Client: How does a binder grip a surface that mixes greasy side chains, exposed backbone and charged groups? Burying the first pays, while burying the others without partners costs. My target is PduH from Streptococcus, and my binder is a nanobody.

Target: MTIQLSNKPKIIFYIPKDSETTVFDQVGFGIEEEGIPFEYIQAESVEDVVLTAHRASHESSLLVGIAANKHDIVLHYRNLPKEKYVYRIKQYDGVGNRELRLLGTNAARLVKGVPFNTSSIFDVTF

Starting nanobody: QVQLQESGGGLVQAGGSLRLSCAASGSISSFDTVGWYRQAPGKQREFVAISRGAIPFYAGSVKGRFTISRDNAKNTVYLQMNSLEPEDTAVYYCNVENRYDSYWGQGTQVTVSA

The predicted pose of the binder on its target:
Amino acid sequence: MTIQLSNKPKIIFYIPKDSETTVFDQVGFGIEEEGIPFEYIQAESVEDVVLTAHRASHESSLLVGIAANKHDIVLHYRNLPKEKYVYRIKQYDGVGNRELRLLGTNAARLVKGVPFNTSSIFDVTF
Amino acid sequence: QVQLQESGGGLVQAGGSLRLSCAASGSISSFDTVGWYRQAPGKQREFVAISRGAIPFYAGSVKGRFTISRDNAKNTVYLQMNSLEPEDTAVYYCNVENRYDSYWGQGTQVTVSA
Repeated sequence: MTIQLSNKPKIIFYIPKDSETTVFDQVGFGIEEEGIPFEYIQAESVEDVVLTAHRASHESSLLVGIAANKHDIVLHYRNLPKEKYVYRIKQYDGVGNRELRLLGTNAARLVKGVPFNTSSIFDVTF
Repeated sequence: QVQLQESGGGLVQAGGSLRLSCAASGSISSFDTVGWYRQAPGKQREFVAISRGAIPFYAGSVKGRFTISRDNAKNTVYLQMNSLEPEDTAVYYCNVENRYDSYWGQGTQVTVSA
């Protein structure tokens, strides 16, 4: 895993190396529409998607991390315990564009500290 | 530099309530995250409650019983603790932080007797 040593504030979004970033376009659109920058990092594997999202949140100067494996996307926040993710979408290839976009919106809202837009598709631990 | 001073701890019987206060020596309006953590003897410090701006997060063991809040005009962070249990016995620490800075209080003892 390559750690980016940048002072620019960005959400960090880990994806599998063999994934096309366009799979995650709607998540990215949700983040950017809220005015928050993000960066994809391609990793050789994302087997523990929750741990990877938590690691991303620690690497992000905005304290928010996202990770996807082949099936799930996880939104995490640095100050939570590693197992206490904010939101998880299970089996995201079966989820509509609106819900994927909303996950990105909520990642940016977490950065801003403003209330989330909730959805029943999100799995939660908090 | 901001200094934090907790108060409101003490001895209370199970089922009782306490309100912890964390007074800051200066403005806390620039800190987008405030929190309370606790450490019981022989254990690691653990998350209790965090407020990221308007978004609260609670440890499962305290959800529904504890409430975090802040008053920027008084430069104070609060933890309302209701329905206290012996397992809540710990030193409680407040924290404020933003992207650049993180400040901790010295802690206040909370002891809950059966």

Consultant: All structures and outcomes here are computed, so experiments might disagree. Numbering is sequential along each chain, not by an antibody scheme. Each mutant changes the nanobody and is compared with the template, the best design up to then.

Client: Should arginine in place of Ile50 be avoided?

Consultant: Yes, predicted binding drops sharply. Ile50, in CDR2, rests against the target's Asn79, and the mutant has no reliable pose. A long, charged side chain probably fits that spot poorly.

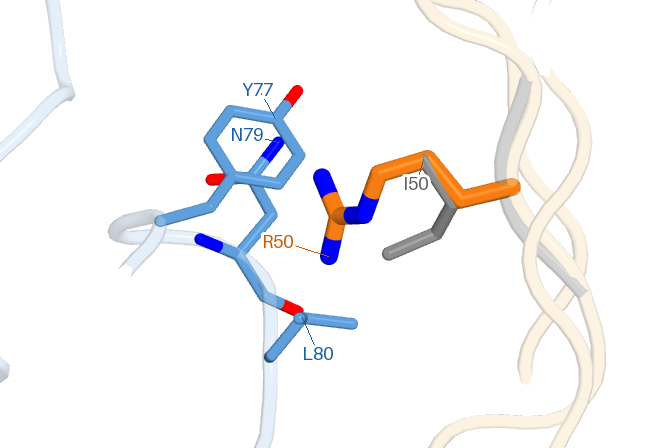
Arginine in place of Ile50, laid onto the template's pose near the target's Tyr77, Asn79 and Leu80, with the old side chain gray, the new orange and target residues blue. Throughout, dashed lines are the polar contacts of just the one model drawn; the text goes by what most predictions agree on, which may be fewer bonds.

Client: Would tyrosine in place of Arg52 improve on the template?

Consultant: No, it is a major predicted setback. Arg52, also in CDR2, lies against the target's Tyr77 and hydrogen-bonds to the backbone of Leu110 and Val111. Tyrosine cannot reproduce arginine's fan of donors, which may be why no convincing pose emerges.

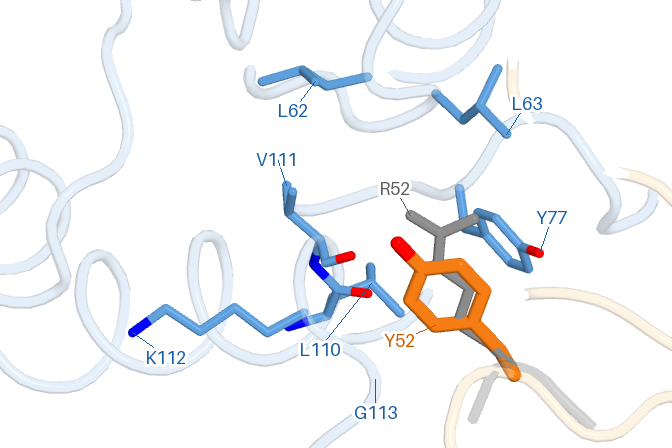
Tyrosine in place of Arg52, laid onto the template's pose near the target's Tyr77, Leu110 and Val111.

Client: How would you classify binding with histidine in place of Arg52?

Consultant: Greatly decreased, in the prediction, with no dependable pose. Histidine can donate hydrogen bonds, but it is probably too short to reach the same backbone.

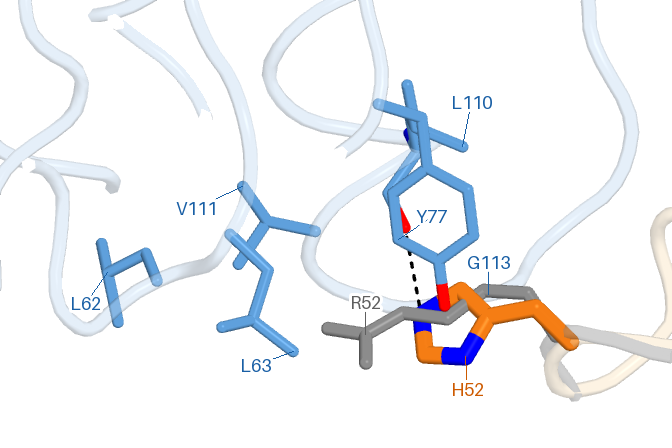
Histidine in place of Arg52, with the target's Tyr77, Leu110 and Val111.

Client: Suppose we put tryptophan in place of Arg52 and threonine in place of Ile55. An upgrade?

Consultant: No, a steep predicted downgrade, and the docking becomes uncertain. Besides removing the arginine, this shrinks a CDR2 side chain that nestles among the target's Leu110, Gly113, Val114 and Phe116. Either loss could be responsible.

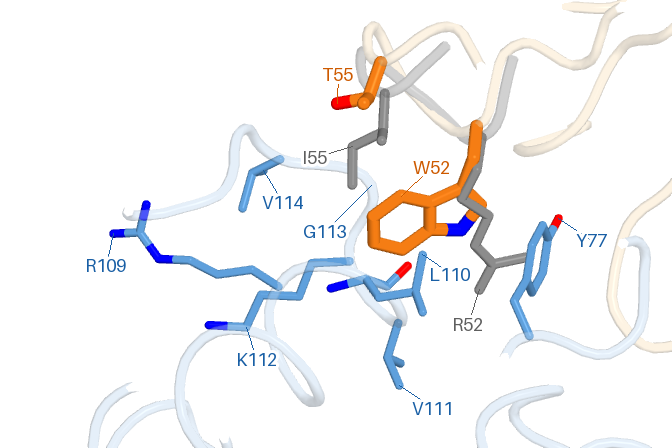
Tryptophan in place of Arg52 and threonine in place of Ile55, laid onto the template's pose near the target's Tyr77, Leu110 and Val114.

Client: With leucine in place of Gly53 and serine in place of Arg99, does the mutant bind more tightly?

Consultant: No, it is expected to bind far less tightly. Gly53 in CDR2 only grazes the target's Gly113, as Arg99 in CDR3 does Ser61. The mutant has no trustworthy pose, and such faint contacts don't explain why.

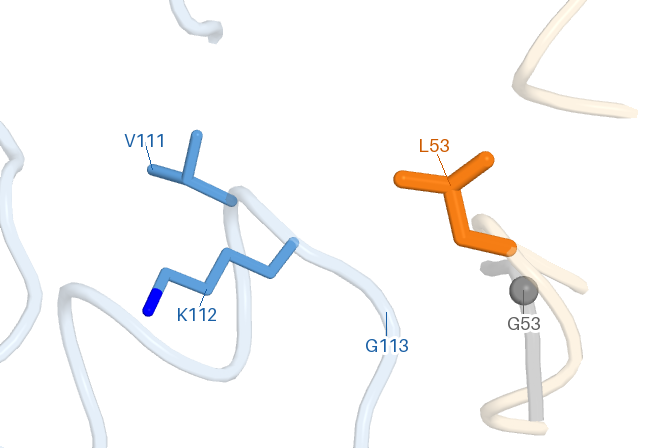
Leucine in place of Gly53, with the target's Val111, Lys112 and Gly113.

Client: Is the effect of isoleucine in place of both Thr33 and Arg99 positive, negative or null?

Consultant: Positive for predicted affinity, so this becomes the template. Position 33, in CDR1, trades a hydrogen bond to the target's Tyr77 for light contact with Leu63, Tyr77 and Asn79. Ile99 settles against the target's Leu63, plausibly a better match than a charged group. Arg52 gains a bond to the target's Leu62 backbone and loses the one to Leu110. Neither change can take sole credit.

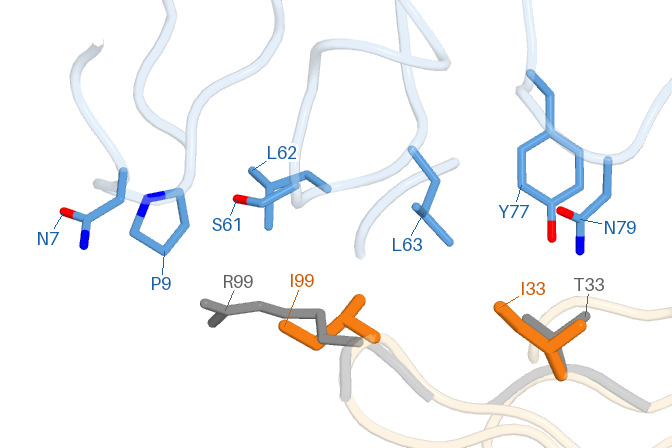
Isoleucine in place of Thr33 and Arg99, with the target's Leu62, Leu63, Tyr77 and Asn79.

Client: Should we steer clear of asparagine in place of Asp32?

Consultant: No, it boosts predicted binding and is carried forward. Both versions of this CDR1 residue just brush the target's Val111, but Arg52 recovers its bond to the Leu110 backbone. Removing a nearby negative charge may free the arginine to engage the target.

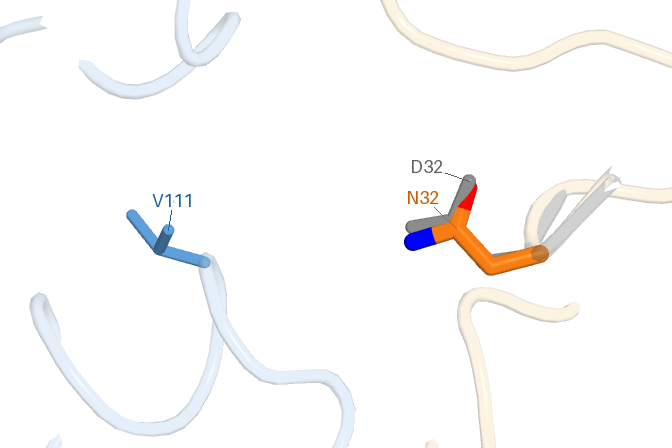
Asparagine in place of Asp32, beside the target's Val111.

Client: Would serine in place of Ile33, with alanine in place of Glu97, beat the template?

Consultant: No, the predicted setback is severe, with no settled pose. Glu97, in CDR3, forms a salt bridge with the target's Arg78 and a hydrogen bond to Asn79, and alanine can make neither. That seems the greater loss, though Ile33's light contacts may count too.

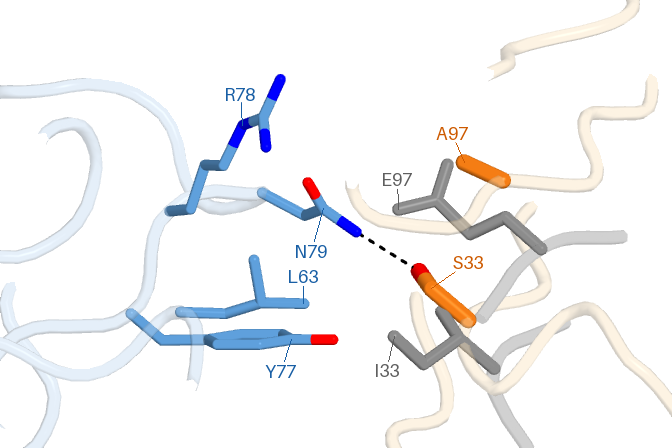
Serine in place of Ile33 and alanine in place of Glu97, with the target's Tyr77, Arg78 and Asn79.

Client: Classify binding with glutamate in place of Asn32 and valine in place of Ile33.

Consultant: Strongly decreased, as modelled. Glu32 finds no lasting partner, Val33 no longer reaches the target's Leu63, and Arg52 loses its bond to the Leu62 backbone. The restored negative charge, the shorter side chain or both may be at fault.

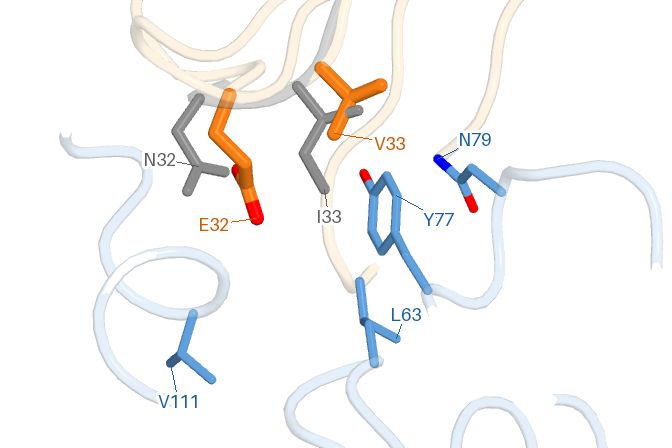
Glutamate in place of Asn32 and valine in place of Ile33, with the target's Leu63, Tyr77 and Val111.

Client: Would tryptophan in place of Arg52, plus phenylalanine in place of Ile99, be an upgrade?

Consultant: No, a large predicted downgrade, with no credible pose. The template's Arg52 bonds to the target's backbone at Leu62, Leu110 and Val111, which a rigid indole is unlikely to manage. Ile99 lies against the target's Leu62 and Leu63, but phenylalanine's own effect there is unresolved.

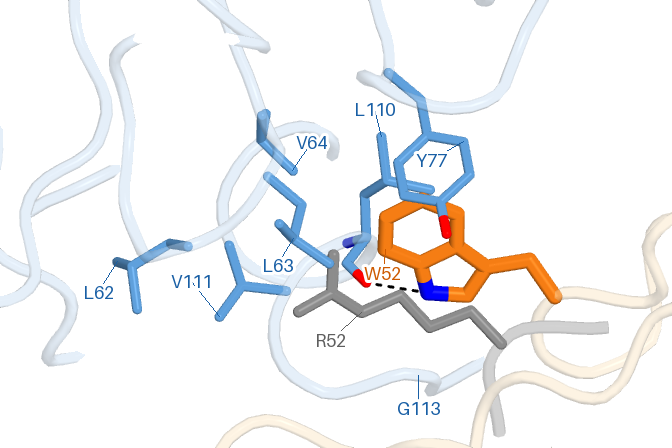
Tryptophan in place of Arg52, with the target's Leu62, Leu110 and Val111.

Client: Does alanine in place of Gly53 give tighter binding?

Consultant: No, much weaker binding is predicted. Adding just a methyl group near the target's Gly113 leaves no reliable pose. Perhaps there is no room, or the loop needs a backbone shape that only glycine adopts easily.

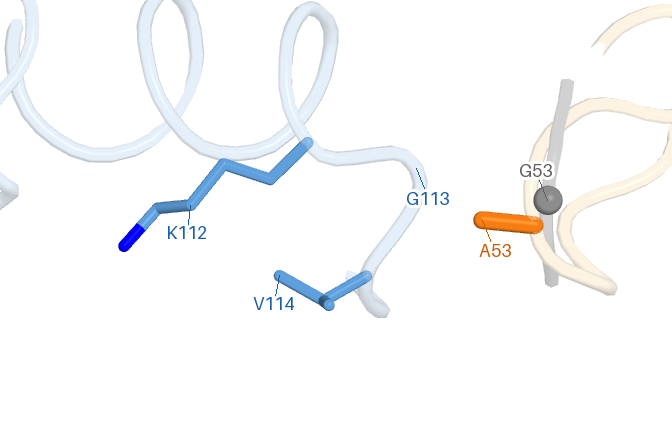
Alanine in place of Gly53, laid onto the template's pose near the target's Lys112, Gly113 and Val114.

Client: What is the effect on affinity of leucine in place of both Pro56 and Tyr58?

Consultant: Positive, by prediction, and both CDR2 changes join the template. Before and after, position 56 has no stable target contact and position 58 only skims the target's Phe126. The contacts don't explain the gain, though an effect on loop shape is possible.

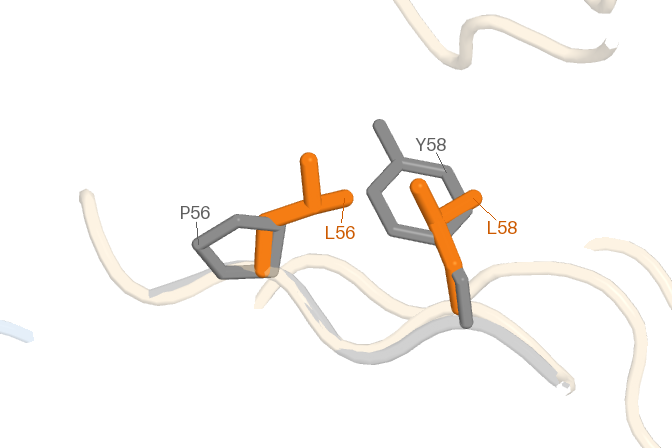
Leucine in place of Pro56 and Tyr58, with no target residue close enough to be drawn.

Client: Should serine in place of Arg52 be avoided?

Consultant: Yes, expected binding falls a long way. Serine makes only glancing contact with the target's Tyr77, Leu110 and Gly113, and arginine's backbone hydrogen bonds vanish. Polarity without reach appears insufficient.

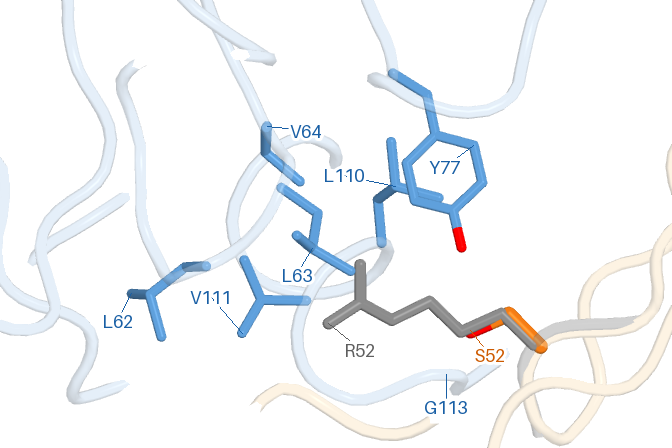
Serine in place of Arg52, with the target's Tyr77, Leu110 and Gly113.

Client: Would glutamate in place of Gly53, with phenylalanine in place of Glu97, be an improvement?

Consultant: No, a heavy predicted setback, leaving the pose in doubt. Phenylalanine cannot replace Glu97's polar bonds to the target's Arg78 and Asn79, but losing Gly53 could be enough alone.

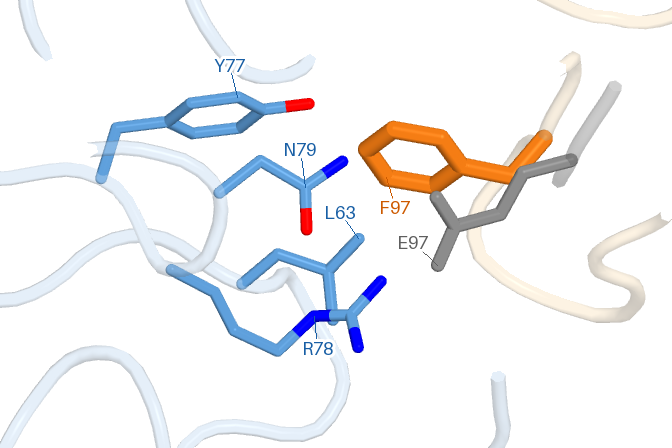
Phenylalanine in place of Glu97, with the target's Arg78 and Asn79.

Client: How do you classify asparagine in place of both Arg52 and Gly53?

Consultant: Computed binding is sharply decreased, with no clear docking. Asn52 probably cannot span the target's backbone from Leu62 to Val111, and Asn53 adds bulk where even alanine fares badly.

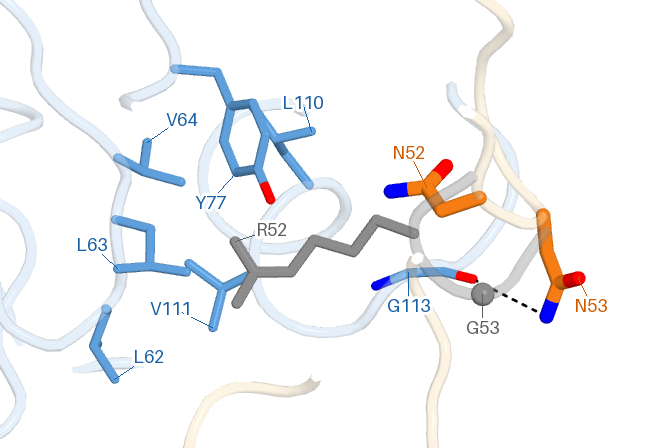
Asparagine in place of Arg52 and Gly53, with the target's Leu62, Val111 and Gly113.

Client: Suppose we use histidine in place of Gly53 and methionine in place of Phe57. Is that an upgrade?

Consultant: No, a big predicted downgrade, without a dependable pose. Phe57, in CDR2, sits among the target's Tyr77, Leu80, Val86, Leu110 and Phe126. Flexible methionine may fill that hydrophobic patch less well, but the loss of Gly53 obscures its effect.

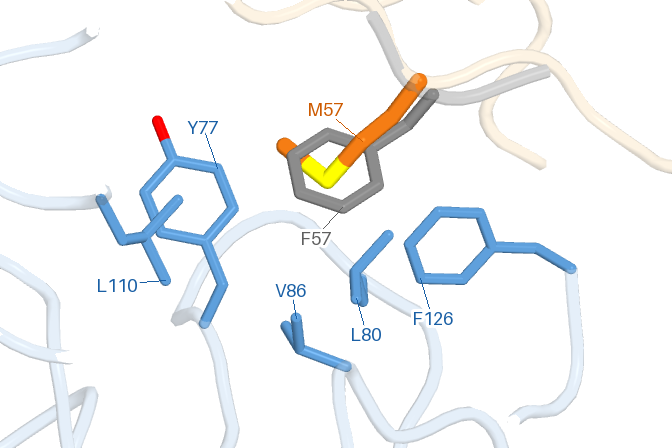
Methionine in place of Phe57, with the target's Tyr77, Leu80, Val86, Leu110 and Phe126.

Client: Does the mutant with alanine in place of Leu56 bind more tightly?

Consultant: No, far less tightly, according to the prediction. Neither residue keeps contact with the target, yet Arg52 loses its bonds to the target's Leu62 and Leu110 and its packing against Leu110. Ile33 presses closer to the target's Leu63, Tyr77 and Asn79, apparently without compensating. Position 56 may act indirectly, by shaping CDR2.

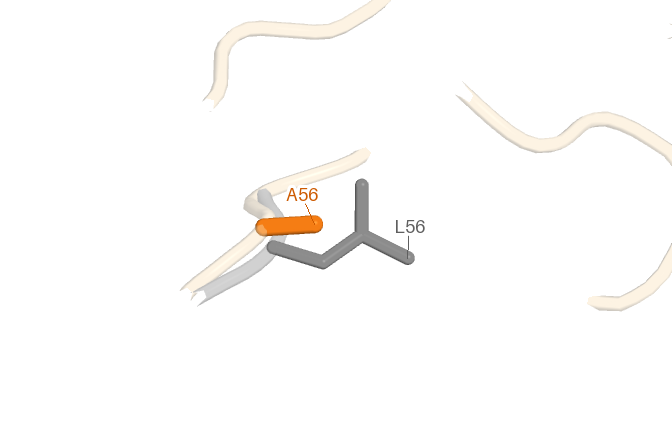
Alanine in place of Leu56, with no target residue close enough to be drawn.

Client: Which design is best overall?

Consultant: The template carrying Asn32, Ile33, Leu56, Leu58 and Ile99. It has a confidently modelled interface and is predicted to bind far better than the start.

Final nanobody: QVQLQESGGGLVQAGGSLRLSCAASGSISSFNIVGWYRQAPGKQREFVAISRGAILFLAGSVKGRFTISRDNAKNTVYLQMNSLEPEDTAVYYCNVENIYDSYWGQGTQVTVSA

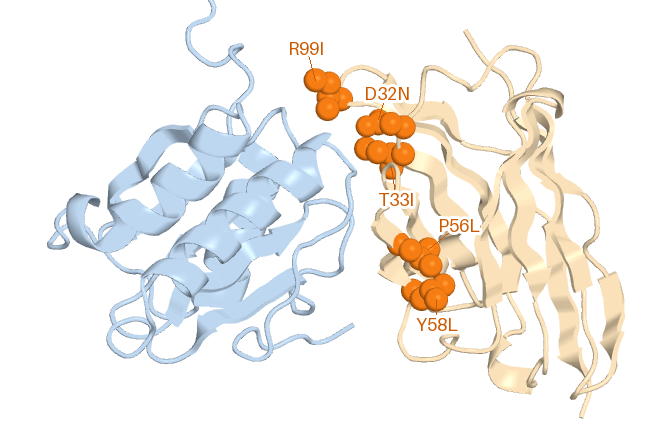
The final complex, with the target pale blue, the binder pale orange and side chains that differ from the start as orange spheres.

Client: So what does this target want from a binder?

Consultant: The predictions favor a CDR2 with arginine at 52, reaching the target's backbone at Leu62, Leu110 and Val111, and glycine at 53. The binder's Ala54 pairs backbones with the target's Gly113, while hydrophobic Ile55 and Phe57 cover the patch around the target's Leu110. Ile50 meets the target's Asn79, and acidic Glu97 complements its Arg78. From the framework, Phe47 lies against the target's Leu80 and Pro81, and Lys63 bonds to its Phe126 backbone. Of these, only 50, 52 and 53 are changed in isolation.

At the edges, the predictions favor neutral asparagine at 32, the isoleucine pair at 33 and 99, and the leucine pair at 56 and 58. They argue against replacing Arg52 or Gly53, against arginine at 50 or alanine at 56, and probably against an acid at 32 or losing the one at 97.